The target was a bacterial DUF4186 domain-containing protein.

Target sequence: MMIEKLLDSLAKSKFRGSFHLNSKMKDYVKEKGIDKIKSDAYDLIEKRLAPANPLNDGKQTPMRQVHPVFIAQHACGCCCRGCLERIHHIPKNKELSKSEIDYIVEVIMTWIKREMLK

Starting minibinder sequence: QDLNSLLTENELWDLIDEGDYAIRDKAGDEESGEKFAVYILKKGGKITRREFHEALREFLAQV

Every structure and every shift in binding described here came from computation, not experiment.

## Mutant 1: positions 13, 23 and 30

Tyrosine in place of the binder's Trp13, valine in place of Ile23 and proline in place of Glu30 gave a large predicted loss against the starting design, the first incumbent. Trp13, on helix 1, had rested against the target's Phe19, Met63 and Arg64, and Glu30, on helix 2, against its Gly82 and Cys83. Ile23 had made no lasting contact. The mutant could not be placed reliably on the target. Either the smaller ring or a proline disturbing the helix could have been responsible.

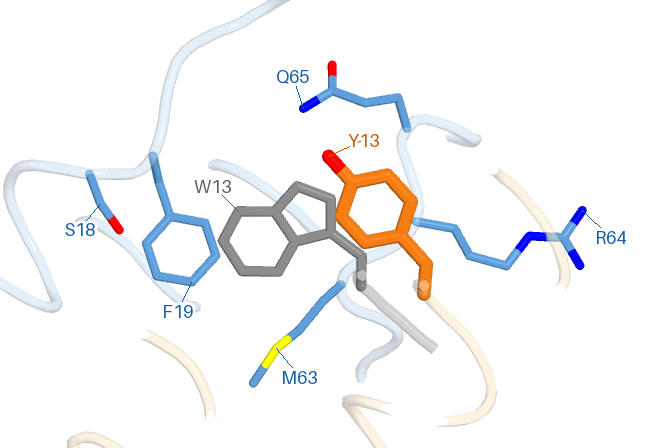
Tyrosine (orange) in place of the binder's Trp13 (gray), with target residues including Phe19, Met63 and Arg64 in blue. Each close-up shows one of several predicted models, with close polar atoms joined by dashes; only those that persist from model to model count as bonds in the text.

## Mutant 2: position 17

With phenylalanine in place of Asp17, on helix 1, the binder ranked far lower. The aspartate had lain against the target's Met63 and hydrogen-bonded to its backbone. No convincing complex emerged for the mutant, plausibly because a phenyl ring adds bulk and cannot supply that bond.

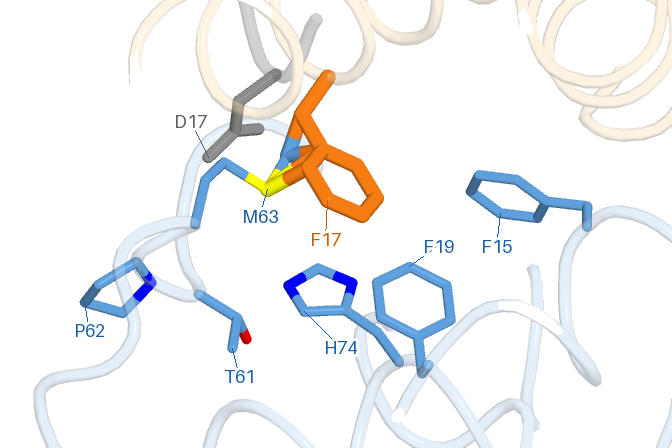
Phenylalanine in place of Asp17, with the target's Phe19, Pro62 and Met63.

## Mutant 3: positions 21, 38 and 42

A binder with tryptophan in place of both Tyr21 and Lys42, and tyrosine in place of Val38, was predicted to bind far more weakly. Tyr21, on helix 1, had touched the target's Lys59. On helix 2, Val38 had met the target's Lys14 and Phe15, while Lys42 sat near the like charge of that same lysine. The mutant's position was uncertain, so crowding by the three larger side chains was only a possible explanation.

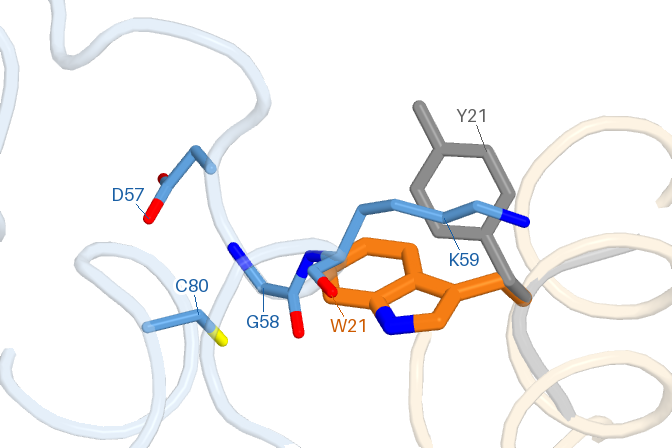
Tryptophan in place of Tyr21, overlaid on the incumbent's pose, with the target's Asp57, Gly58 and Lys59.

## Mutant 4: positions 21, 30 and 42

Glutamine in place of Tyr21, serine in place of Glu30 and leucine in place of Lys42 brought a large predicted loss, with no dependable binding geometry. Leucine removed a positive charge near the target's Lys14, but the other swaps offered less surface to its Lys59, Gly82 and Cys83. Lost packing may have outweighed any electrostatic relief.

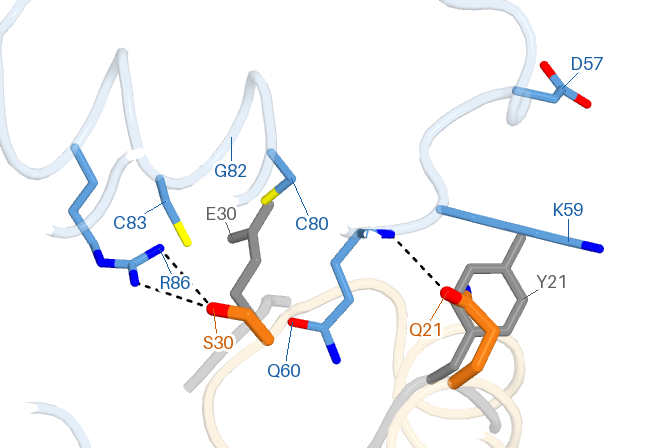
Serine in place of Glu30 and glutamine in place of Tyr21, with the target's Lys59, Gly82 and Cys83.

## Mutant 5: position 13

Threonine in place of Trp13 was expected to make a much weaker binder. The broad indole had spanned the target's Phe19, Met63 and Arg64, and without it the complex was poorly defined. Threonine is short and branched, and probably could not cover that surface. Made alone, this swap showed more directly than mutant 1 that the tryptophan mattered.

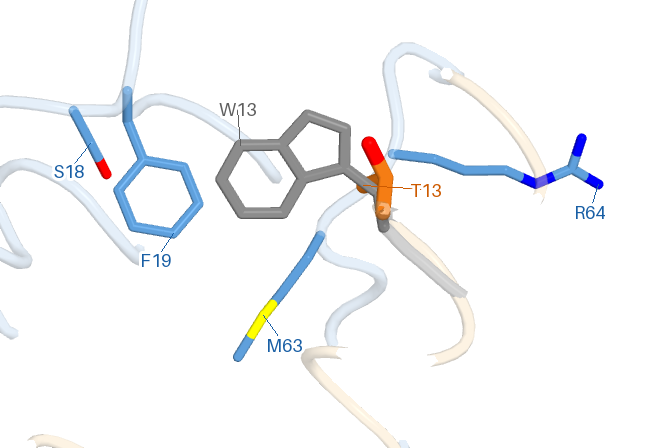
Threonine in place of Trp13, overlaid on the incumbent's pose, with the target's Phe19, Met63 and Arg64.

## Mutant 6: position 20

Tyrosine in place of Asp20, on helix 1, produced a large predicted gain, and this mutant became the incumbent. The aspartate had touched only the target's Met63, whereas tyrosine reached its Phe15 as well. An aromatic ring probably suited these two nonpolar side chains better than a carboxylate, which is costly to withdraw from water.

Contacts also appeared farther along the helix. The binder's Tyr21 hydrogen-bonded to the backbone of the target's Gly58, and the binder's Asp25 formed a salt bridge with the target's Lys59, although Arg24 of the binder now brought a like charge near that lysine. Some of the benefit may therefore have come from the way the helix was seated.

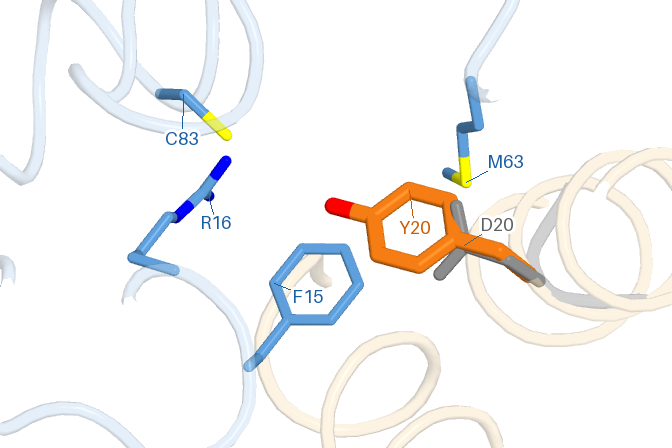
Tyrosine in place of Asp20, with the target's Phe15 and Met63.

## Mutant 7: position 34

With leucine in place of Glu34, on helix 2, the design ranked far below the new incumbent. The glutamate had done two jobs, leaning on the target's Phe15 and forming salt bridges with its Arg16 and Arg86. No trustworthy pose was found for the mutant. Leucine might suit the phenyl ring, but it had no charge to offer the arginines, which was the likely cost.

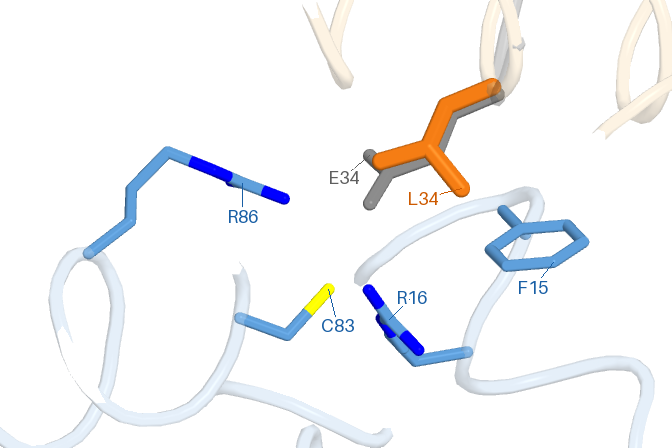
Leucine in place of Glu34, overlaid on the incumbent's pose, with the target's Phe15, Arg16 and Arg86.

## Mutant 8: positions 14, 20 and 21

Serine in place of Asp14, isoleucine in place of Tyr20 and alanine in place of Tyr21 led to a large predicted loss. All three sat on helix 1, where Asp14 had paired with the target's Arg64, Tyr20 had bridged its Phe15 and Met63, and Tyr21 had engaged its Gly58 and Lys59. Removing a charge and two rings at once left no reliable complex and no way to apportion the loss.

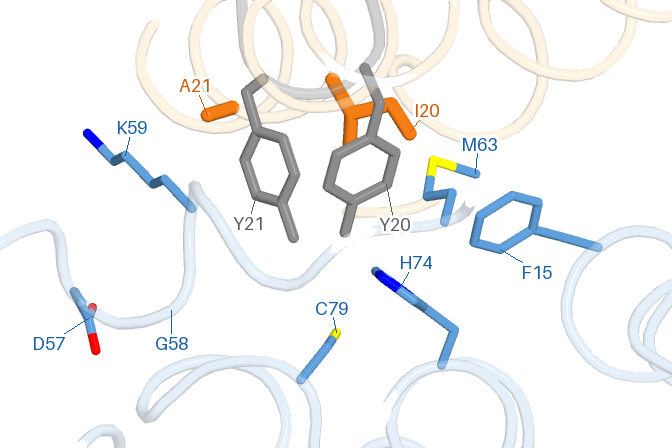
Alanine in place of Tyr21 and isoleucine in place of Tyr20, with the target's Phe15, Gly58, Lys59 and Met63.

## Mutant 9: positions 3, 10 and 21

A binder with proline in place of Leu3, aspartate in place of Asn10 and asparagine in place of Tyr21 was predicted to bind more tightly, and all three swaps joined Tyr20 in the incumbent. Position 3, in a loop, made no lasting target contact before or after. Asp10 lay against the target's Arg64, as Asn10 had. Asn21 still touched the target's Lys59 but gave up the packing and backbone hydrogen bond at its Gly58, and the binder's Arg24 lost a hydrogen bond to the backbone of the target's Asp57.

These contacts did not explain the gain. An extra negative charge beside the target's Arg64 may have helped, but none of the swaps was tested alone.

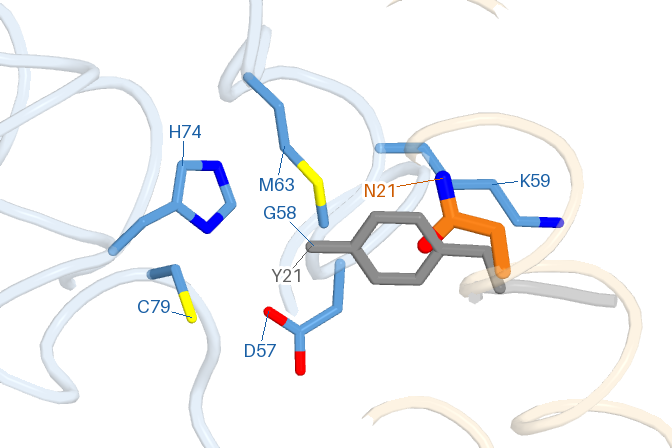
Asparagine in place of Tyr21, with the target's Asp57, Gly58 and Lys59.

## Mutant 10: positions 13, 38 and 42

Arginine in place of Trp13, leucine in place of Val38 and tryptophan in place of Lys42 made for a much weaker predicted binder, whose placement was unresolved. Arginine would have put a positive charge where the indole had met the target's Arg64, and the other swaps added bulk near its Lys14. The result agreed with the earlier replacements of Trp13, though any of the three swaps could have contributed.

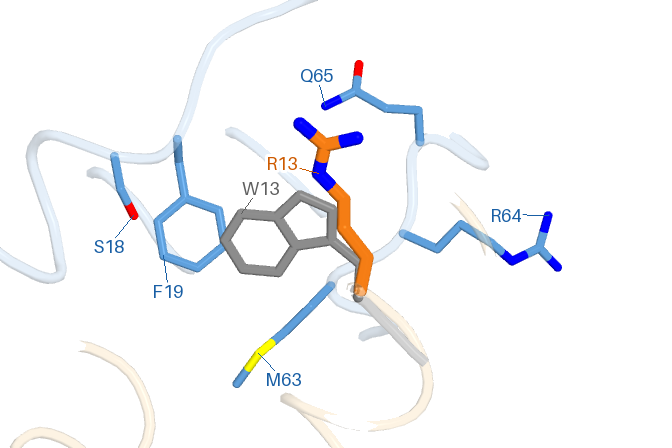
Arginine in place of Trp13, overlaid on the incumbent's pose, with the target's Phe19, Met63 and Arg64.

## Mutant 11: position 17

Tyrosine in place of Asp17 ranked lower than the incumbent. The ring spread over the target's Lys59, Thr61, Pro62 and Met63, and the hydrogen bond moved from the backbone of Met63 to that of Lys59. The binder's Asp14 also gained packing against the target's Arg64. Wider contact thus came with a predicted loss, suggesting that the small aspartate and its particular bond fitted this loop better.

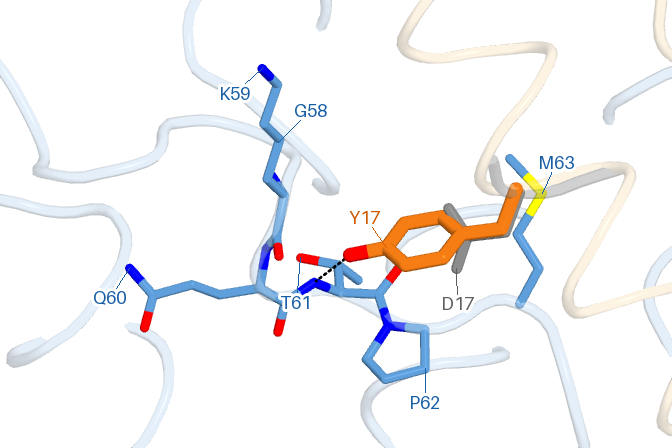
Tyrosine in place of Asp17, with the target's Lys59, Thr61, Pro62 and Met63.

## Mutant 12: positions 10, 20 and 34

Arginine in place of Asp10, tryptophan in place of Tyr20 and aspartate in place of Glu34 were predicted to weaken binding greatly. With no credible pose to inspect, each swap remained suspect. Arginine could have repelled the target's Arg64, tryptophan could have been too large beside its Phe15 and Met63, and the shorter acid could have fallen short of its Arg16 and Arg86.

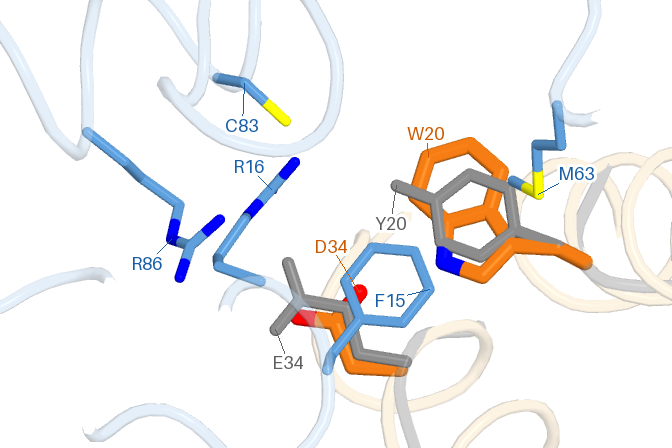
Aspartate in place of Glu34 and tryptophan in place of Tyr20, overlaid on the incumbent's pose, with the target's Phe15, Arg16, Met63 and Arg86.

## Mutant 13: position 17

Isoleucine in place of Asp17 caused a large predicted loss and left the binding mode in doubt. Its side chain could not hydrogen-bond to the backbone of the target's Met63. Aromatic and aliphatic replacements had now both ranked lower, which pointed to a need for that bond, for a compact polar residue, or for both.

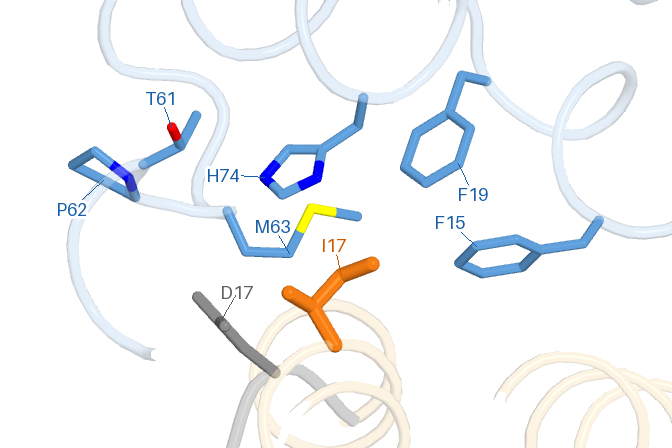
Isoleucine in place of Asp17, with the target's Phe19, Pro62 and Met63.

## Mutant 14: position 42

Glutamate in place of Lys42 left predicted binding about the same, and the swap was not kept. Where two positive charges had been neighbors, the glutamate formed a salt bridge with the target's Lys14. The contacts alone did not account for the flat result, though an ion pair exposed to water often yields little net energy.

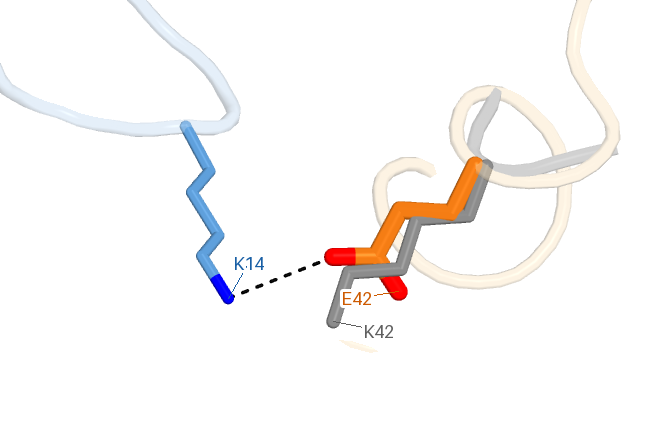
Glutamate in place of Lys42, with the target's Lys14.

## Mutant 15: position 14

With tyrosine in place of Asp14, the mutant ranked about level with the incumbent, which was retained. The aspartate's salt bridge to the target's Arg64 gave way to packing by the tyrosine, while the binder's Asp10 took up a salt bridge to the same arginine. That second acid, one helical turn away, may have compensated.

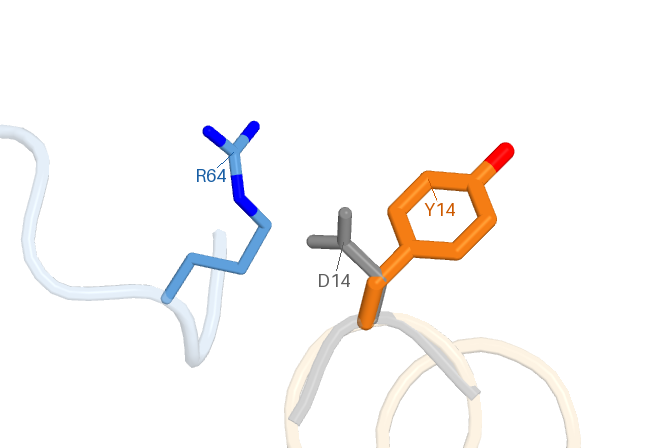
Tyrosine in place of Asp14, with the target's Arg64.

## Mutant 16: positions 24, 37 and 41

Asparagine in place of Arg24, glutamate in place of Ala37 and alanine in place of Leu41 ranked far lower, without a well-defined complex. Arg24 had been near the like charge of the target's Lys59. On helix 2, Ala37 had sat against the target's Phe15, and Leu41 had only grazed its Ser18. A larger, charged residue against the phenyl ring was a plausible cause, but was not tested separately.

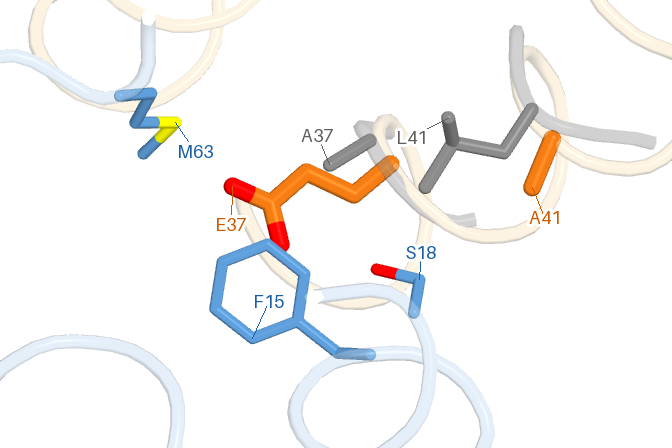
Glutamate in place of Ala37 and alanine in place of Leu41, overlaid on the incumbent's pose, with the target's Phe15 and Ser18.

## What the predictions favored

Mutant 9 was the best design overall and ranked far above the start, with a confidently predicted interface. It carried proline in place of Leu3, aspartate in place of Asn10, tyrosine in place of Asp20 and asparagine in place of Tyr21.

Final sequence: QDPNSLLTEDELWDLIDEGYNAIRDKAGDEESGEKFAVYILKKGGKITRREFHEALREFLAQV

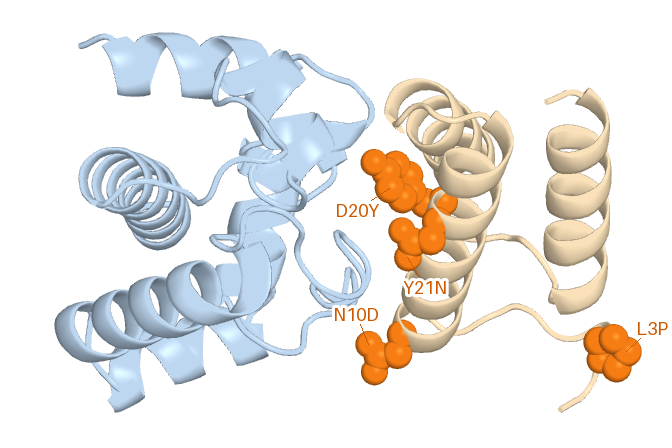
The whole final complex, with the target in pale blue, the binder in pale orange and the side chains that differ from the start as orange spheres.

The predictions favored a binder that covered the target's Phe15, Phe19 and Met63 with aromatic rings and met nearby backbone and arginines with acids. Single swaps picked out four binder positions as carrying the interface. On helix 1, these were a broad tryptophan at 13, a compact aspartate at 17 bonded to the backbone of the target's Met63, and a tyrosine at 20 spanning its Phe15 and Met63. On helix 2, a glutamate at 34 paired with the target's Arg16 and Arg86.

Elsewhere there was some latitude: binder position 14 accepted aspartate or tyrosine with Asp10 present, and position 42 accepted either charge. Pro3, Asp10 and Asn21 were favored only as a group, and the case for keeping Glu30 and the small nonpolar Ala37 and Val38 also rested on combined swaps. The predictions argued most clearly against shrinking Trp13, putting a bulky or hydrophobic residue at 17, and trading the charge at 34 for a nonpolar side chain.